Student: The target is an SRPBCC domain-containing protein from Amycolatopsis: MPYPPERLWAFLVSKEGAEIWLGPGAELPRERGAVYETANGTTGEIRSFHEGDRIRLTWRPKDWDHDSTMQVTVSGTGQKSTLRFHQEWLSGPEERAGQRAYWKDVTERVVAALAER

The starting antibody Fv, numbered sequentially along each chain, is: VH: EVQLQESGPSLVKPSQTLSLTCSVTGDSIRRNIWSWIRKFPGNKLEYMGYITGEGDTYYHPSLKSRISITRDTSKNQHYLQLSSVTTEDTATYYCANLHRGYWGEGTLVTVSA VL: DIVLTQSPATLSVTPGDSVSLSCRASQSIYEDLHWYQQKSHESPRLLIKYASVLMSGIPSRFSGSGSGTDFTLSINSVETEDFGMYFCQQDVTPPVTFGGGTKLEIK

Predicted starting complex, target first:
């Protein structure tokens, strides 16, 4: 991404940014073990929170029969940054493909929102 | 309150199939990931595999030729089958929802001639 | 598979002592490390998740610390009900693995 990692991180943890990747109405907690729920029914808990670096959390959309784990990482230097979503404990190939498409869409929406700033 | 209970034969002969049932109350097995774990003599814990609410399975590679995990959602039960057992399969077997921290009471299965 | 190595294998202590149990991972598991207690004839009991989050109902004398590969479970002023086995467990990626355990026993 053509943005400093600090700017990308600040957006991701903001109210607006969290609503894009977690879901509508989301408030991103910072404490381990803190729970979250979005207006569209995604739930989870924070596993770790490292400011400016990475967040790990559990992730269960409304219609899922199980939890997964998700990691968001921001890296880079200068005017370039990388946003990475990594997910484990997915149930199979179809769910993995669906989540890959979901995070691609989230990434595009983050890029669009940052371009408007 | 979620409760898990293992049941099945406590004695199995070598070369037979070990078959265990996990009965779940207080939650539907159509939700969550349900695991089987065993504890050997000497207190070593081994993760065996899981089944999801949709019926998808994962088996530890060391067991995948011998293990089967299945379910019956109408009975709210999961099943473990381990074929071609030897005395090295003697262990206490647990079913669990590890993400939520729920474990069954465990059942000792002895493999002996 | 991620190997979890616990040390020491056995700790002999007197009630009132403070102790630390070690768990080391063969690769980074971030903070996805959980601690269990298992007493004789009982199922494992989850004490701490995410390296440091104390589960509801667990006494405050238990605490956890660490990140990456090196983790510690601490018990401040051991009580008689604390004797038993302690296991660490990771779930960062399949398969789940457990440490070999530390036995906490009365001196």
């Amino acid at each position: 991404m053509p943005y400093p990692p600090e700017r990308l991180w600040a957006f991701l943890v903001s109210k607006e940014g969290a609503e894009i990747w977690l879901g509508p109405g989301a408030e991103l907690p910072r404490e381990r073990g803190a729970v979250y729920e979005t207006a569209n029914g995604t739930t989870g808990e924070i596993r770790s929170f490292h400011e400016g670096d990475r967040i790990r959390l559990t992730w269960r959309p409304k219609d899922w029969d199980h939890d997964s784990t998700m990691q968001v990482t921001v890296s880079g230097t200068g005017q370039k940054s990388t946003l990475r979503f990594h997910q484990e404990w997915l149930s199979g190939p179809e769910e993995r493909a669906g989540q890959r498409a979901y995070w691609k869409d989230v990434t595009e929406r983050v890029v669009a929102a940052l371009a408007e700033r | 309150e979620v409760q898990l209970q293992e049941s099945g034969p406590s004695l199995v002969k070598p070369s037979q199939t070990l078959s265990l049932t996990c009965s779940v109350t207080g939650d539907s097995i159509r939700r969550n990931i349900w695991s089987w774990i065993r504890k050997f003599p000497g207190n070593k814990l081994e993760y065996m595999g899981y089944i999801t609410g949709e019926g998808d399975t994962y088996y530890h590679p060391s067991l995948k030729s011998r293990i089967s995990i299945t379910r019956d959602t109408s009975k709210n039960q999961h099943y473990l089958q381990l074929s071609s057992v030897t005395t090295e399969d003697t262990a206490t077997y647990y079913c669990a929802n590890l993400h939520r921290g729920y474990w069954g009471e465990g059942t000792l299965v002895t493999v002996s001639a | 598979d991620i190997v979890l190595t616990q040390s020491p294998a056995t700790l002999s202590v007197t009630p009132g002592d403070s102790v630390s149990l070690s768990c080391r991972a063969s690769q980074s598991i971030y903070e996805d490390l959980h601690w269990y207690q298992q007493k004789s004839h009982e199922s494992p009991r989850l004490l701490i998740k995410y390296a440091s989050v104390l589960m509801s109902g667990i006494p405050s004398r238990f605490s956890g610390s660490g990140s990456g590969t090196d983790f510690t479970l601490s018990i401040n002023s051991v009580e008689t009900e604390d004797f038993g086995m302690y296991f660490c467990q990771q779930d960062v990626t399949p398969p789940v693995t457990f440490g070999g355990g530390t036995k906490l026993e009365i001196k």

Tutor: All structures and binding effects here are computed rather than measured.

Student: The first trial makes heavy-chain D to S at position 56 and L to F at position 98, plus light-chain T to R at position 93. What happens?

Tutor: It gives a predicted gain and becomes the template, the design that further mutations build on. Light-chain T93 hydrogen-bonds to target E88, whereas the longer, positive arginine lies against it and forms a salt bridge. That plausibly helps, though the mutations share the credit. Neither heavy-chain position makes much target contact.

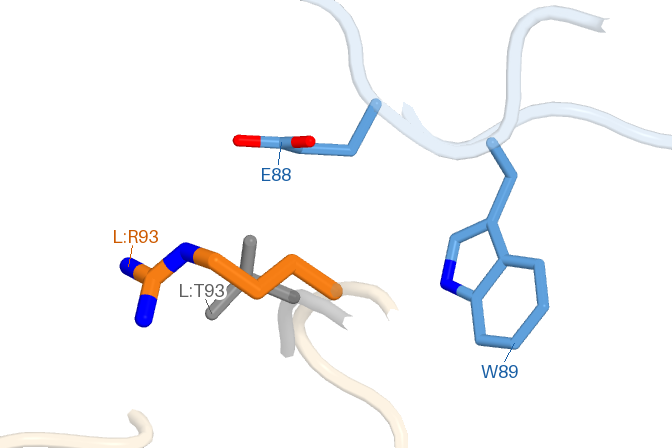
Light-chain T to R at position 93 beside target E88 and W89, with the old side chain gray, the new one orange and target residues blue. Only one of the repeated predictions is pictured each time, with dashes for its possible hydrogen bonds; the discussion ignores those that don't recur across predictions.

Student: What about heavy-chain N to R at position 32, with light-chain S to R at position 52 and V to D at position 53?

Tutor: The predicted loss is large, and the variant cannot be reliably placed. In the template, light-chain S52 hydrogen-bonds to target R32 and light-chain V53 rests against it. Another arginine there may be repelled.

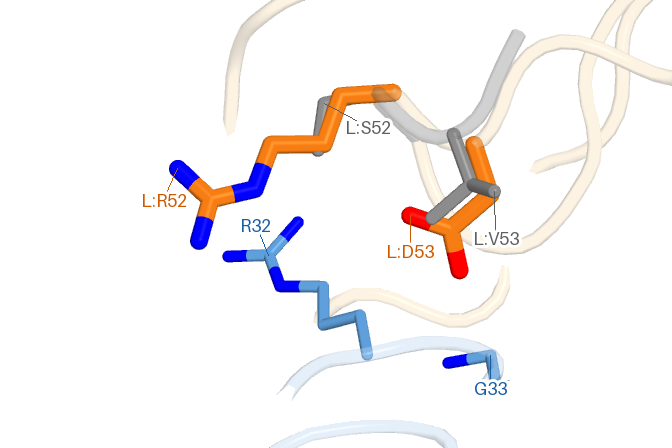
Light-chain V to D at position 53 and S to R at position 52, overlaid on the template's pose near target R32 and G33.

Student: And heavy-chain R to L at position 30, G to S at position 53 and R to K at position 100?

Tutor: That is a predicted loss. Heavy-chain position 30 gives up a faint touch on target D65, position 53 still hydrogen-bonds to D65, and position 100 has no lasting contact either way. These small differences leave the loss unexplained.

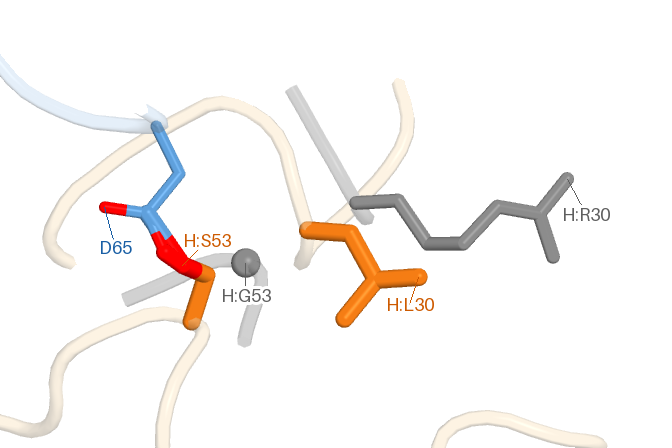
Heavy-chain G to S at position 53 and R to L at position 30, with target D65.

Student: How about heavy-chain Y to I at position 50 and T to Y at position 52, with light-chain Y to V at position 30 and Y to L at position 50?

Tutor: A predicted gain makes this the new template. Heavy-chain position 52 trades a hydrogen bond to target D65 for packing against H66, W89, L90 and S91, plus a hydrogen bond to the L90 backbone. Heavy-chain I50 still meets target W89. Light-chain V30 exchanges target Q71 for H50, and light-chain L50 loses the hydrogen bond to target E45. The new tyrosine's broad coverage may outweigh what is given up.

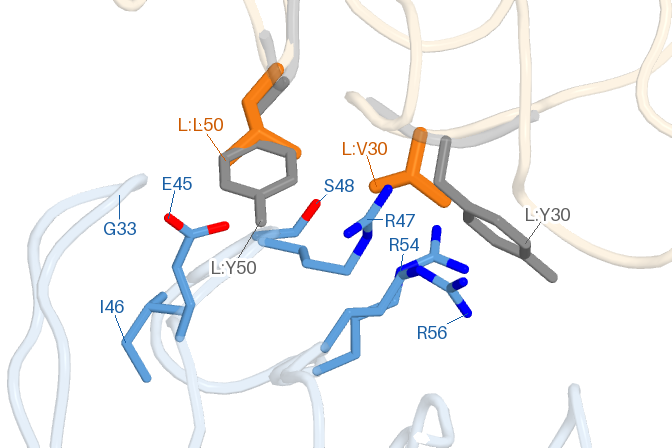
Light-chain Y to L at position 50 and Y to V at position 30, with target E45, R47, R54 and R56.

Student: What comes of heavy-chain N to S at position 32, Y to R at position 52 and G to V at position 53?

Tutor: A large predicted loss. Heavy-chain S32 keeps the backbone hydrogen bond to target D65, and heavy-chain V53 reaches target H66. However, the arginine retains only target S91 among the tyrosine's partners, which suggests that a flat ring suits this patch better.

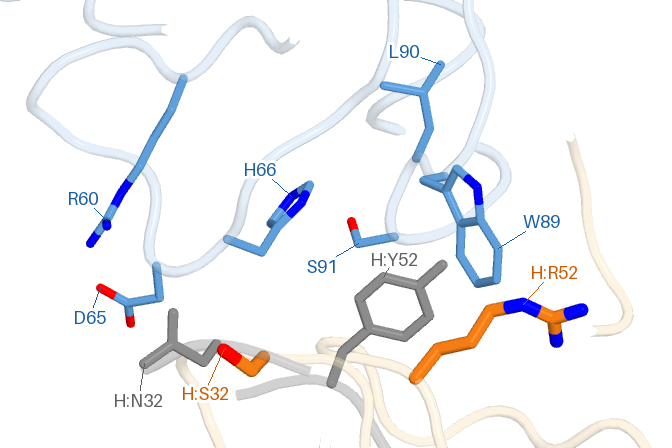
Heavy-chain Y to R at position 52 and N to S at position 32, with target D65, H66, W89 and S91.

Student: And heavy-chain G to L at position 53, S to K at position 56 and F to W at position 98?

Tutor: These bring a large predicted loss, with no dependable pose. Heavy-chain G53 and S56 sit by target D65 and S91 respectively, so larger side chains may crowd those loops.

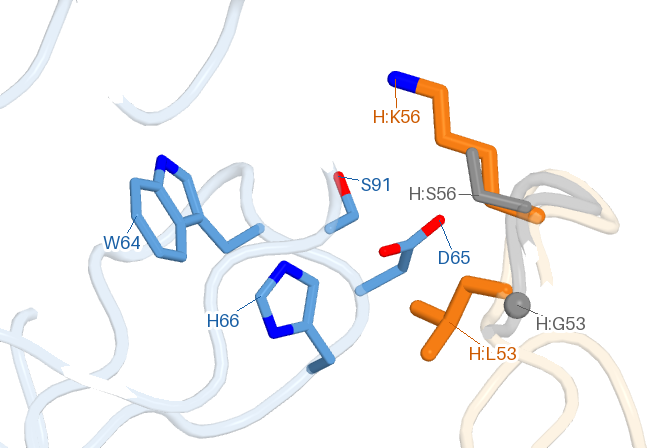
Heavy-chain S to K at position 56 and G to L at position 53, overlaid on the template's pose near target D65, H66 and S91.

Student: What about heavy-chain E to H at position 54, with light-chain K to H at position 49, R to N at position 93 and P to V at position 94?

Tutor: The result is a predicted loss. Heavy-chain H54 and light-chain N93 add hydrogen bonds, but light-chain position 49 swaps its salt bridge to target E45 for a hydrogen bond. Heavy-chain Y52 also stops packing against target W89 and L90. Either could be the cost.

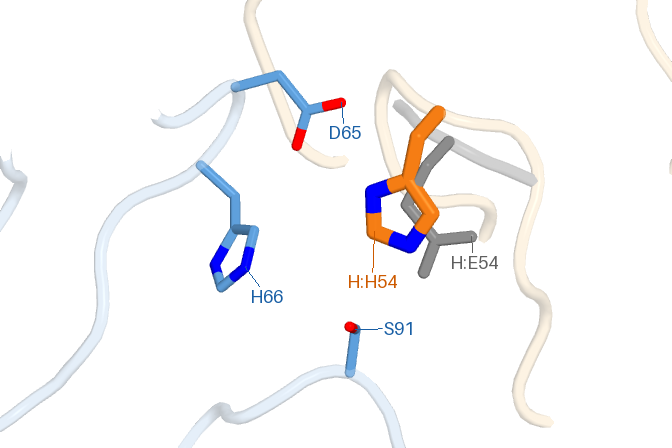
Heavy-chain E to H at position 54, with target D65, H66 and S91.

Student: How do heavy-chain I to A at position 33 and light-chain V to Y at position 30 fare?

Tutor: They yield a predicted gain, and both join the template. The restored tyrosine lies against target R54, R56 and Q71, and aromatic rings generally pair well with arginine's flat charged group. The alanine gives up packing with target H66 and W89, while heavy-chain R31 and N32 gain hydrogen bonds to target R60. Either mutation could be responsible.

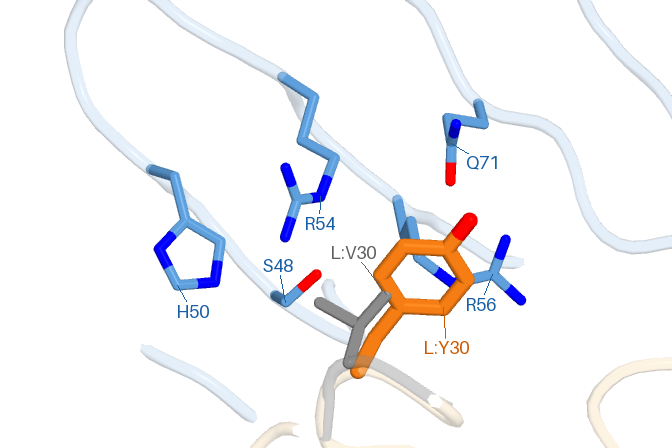
Light-chain V to Y at position 30, with target H50, R54, R56 and Q71.

Student: And heavy-chain R to K at position 100, with light-chain Y to K at position 30, D to Q at position 32 and D to S at position 91?

Tutor: A large predicted loss follows, leaving the pose uncertain. In the template, both aspartates form salt bridges with target R47, and light-chain D32 also pairs with target R56. Removing them while adding a lysine probably spoils the charge match.

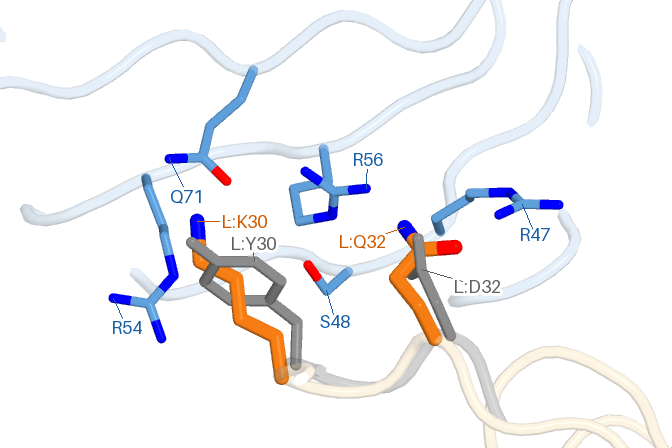
Light-chain Y to K at position 30 and D to Q at position 32, overlaid on the template's pose near target R47, R54 and R56.

Student: What of heavy-chain S to T at position 56 with light-chain D to I at position 91?

Tutor: This pair shows a predicted loss. The threonine only grazes target S91, where serine sat snugly. The isoleucine touches target R47 but cannot form aspartate's salt bridge, and new hydrogen bonds apparently fail to compensate.

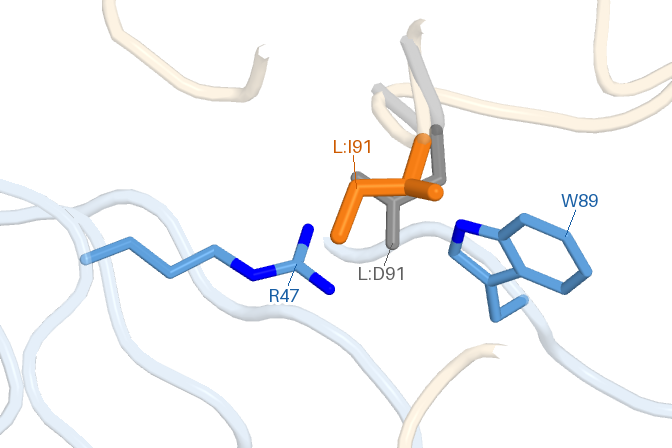
Light-chain D to I at position 91, with target R47 and W89.

Student: How about heavy-chain G to W at position 53, with light-chain Y to R at position 30, V to I at position 92 and R to P at position 93?

Tutor: There is a large predicted loss, and the binder shifts. Light-chain R30 pairs with target E88 but lies near the like-charged R56. Heavy-chain W53 meets target G41 and T43, while heavy-chain Y52 leaves target H66. Bulk and repulsion may both drive the move.

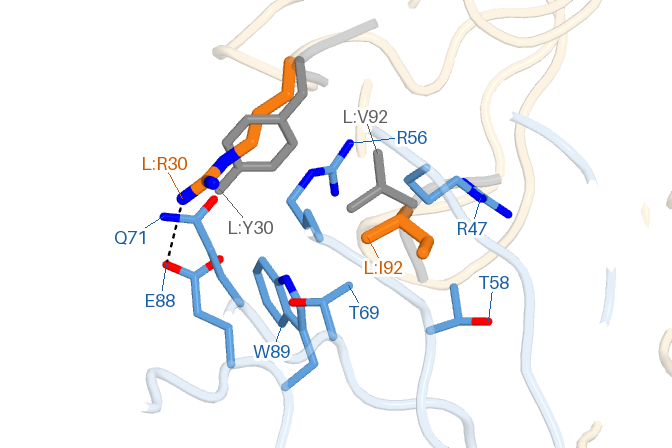
Light-chain Y to R at position 30 and V to I at position 92 near target R56, T69 and E88, with the template overlaid on the new pose.

Student: And light-chain D to N at position 32, L to I at position 50 and S to R at position 52?

Tutor: The trial gives a large predicted loss and no trustworthy placement. Asparagine resembles aspartate but lacks the charge that pairs with target R47 and R56. The new arginine beside target R32 is another suspect.

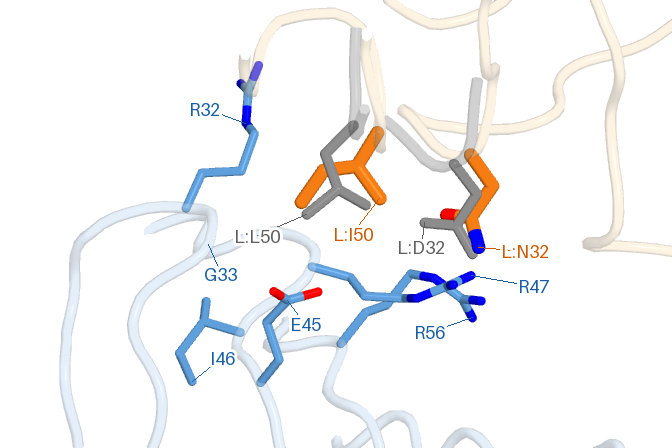
Light-chain L to I at position 50 and D to N at position 32, overlaid on the template's pose near target R32, R47 and R56.

Student: What about heavy-chain S to R at position 56 and light-chain V to N at position 92?

Tutor: The predicted loss is large. The arginine adds hydrogen bonds to target S91, and light-chain position 92 only brushes the target before and after, so the contacts offer no explanation.

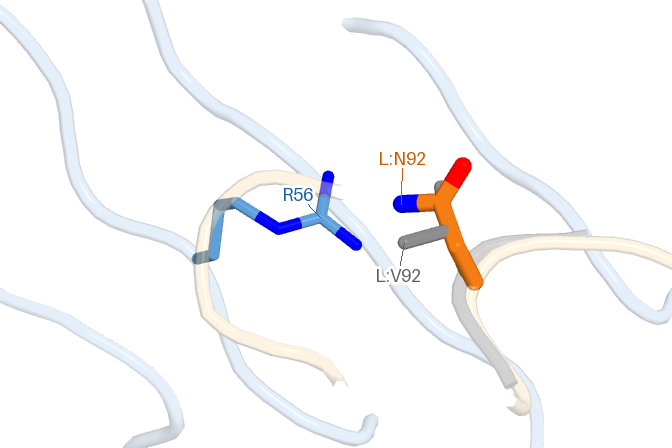
Light-chain V to N at position 92, with target R56.

Student: And heavy-chain Y to S at position 52 and R to Y at position 100, with light-chain Y to R at position 30?

Tutor: Together they cause a large predicted loss, without a reliable pose. Serine is probably too small to cover target H66, L90 and S91. Heavy-chain position 100 can no longer form a salt bridge with target D67, and the new arginine would face target R54 and R56.

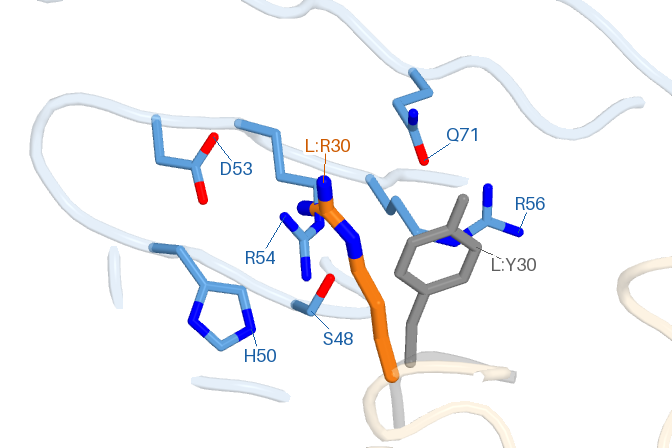
Light-chain Y to R at position 30, overlaid on the template's pose near target R54, R56 and Q71.

Student: What follows heavy-chain N to F at position 32 and R to K at position 100, with light-chain V to R at position 96?

Tutor: A large predicted loss, with the pose in doubt. Phenylalanine cannot make the asparagine's side-chain hydrogen bond to target R60, and arginine may bury a charge where valine meets target W89.

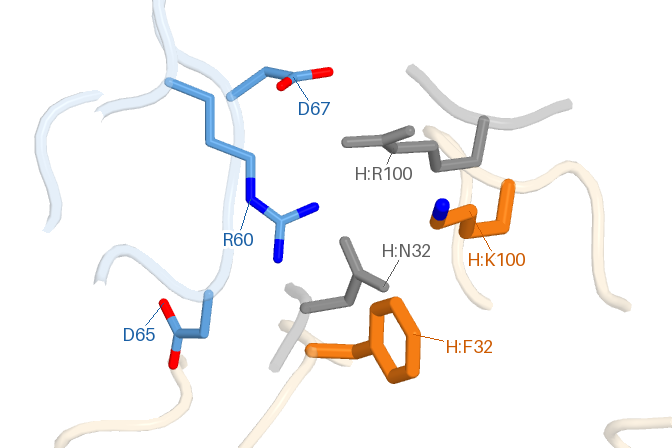
Heavy-chain N to F at position 32 and R to K at position 100, with target R60, D65 and D67.

Student: Which design is best overall?

Tutor: The template from the eighth trial, a large predicted gain over the start with a confidently modelled interface. It carries heavy-chain A33, I50, Y52, S56 and F98, and light-chain L50 and R93.

Its sequence is: VH: EVQLQESGPSLVKPSQTLSLTCSVTGDSIRRNAWSWIRKFPGNKLEYMGIIYGEGSTYYHPSLKSRISITRDTSKNQHYLQLSSVTTEDTATYYCANFHRGYWGEGTLVTVSA VL: DIVLTQSPATLSVTPGDSVSLSCRASQSIYEDLHWYQQKSHESPRLLIKLASVLMSGIPSRFSGSGSGTDFTLSINSVETEDFGMYFCQQDVRPPVTFGGGTKLEIK

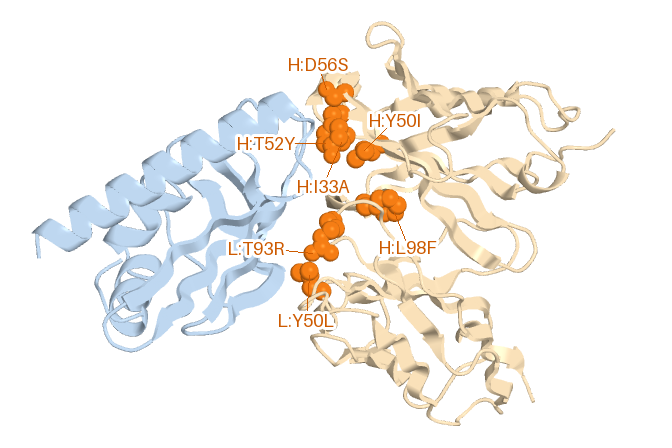
The final complex, with the target pale blue, the binder pale orange and side chains that differ from the start as orange spheres.

Student: What does this target want from a binder?

Tutor: The predictions favor acids at light-chain positions 32 and 91 facing the target's R47 and R56 patch, tyrosine at light-chain position 30 against target R54 and R56, and lysine at light-chain position 49 for target E45. They also favor an aromatic at heavy-chain position 52 across target H66, L90 and S91, asparagine at heavy-chain position 32 by target R60, and nonpolar side chains around target W89.

They disfavor neutralizing those acids, adding positive charge at light-chain positions 30, 52 or 96, and enlarging heavy-chain G53 or S56. Since every trial combines mutations, each of these preferences remains an inference.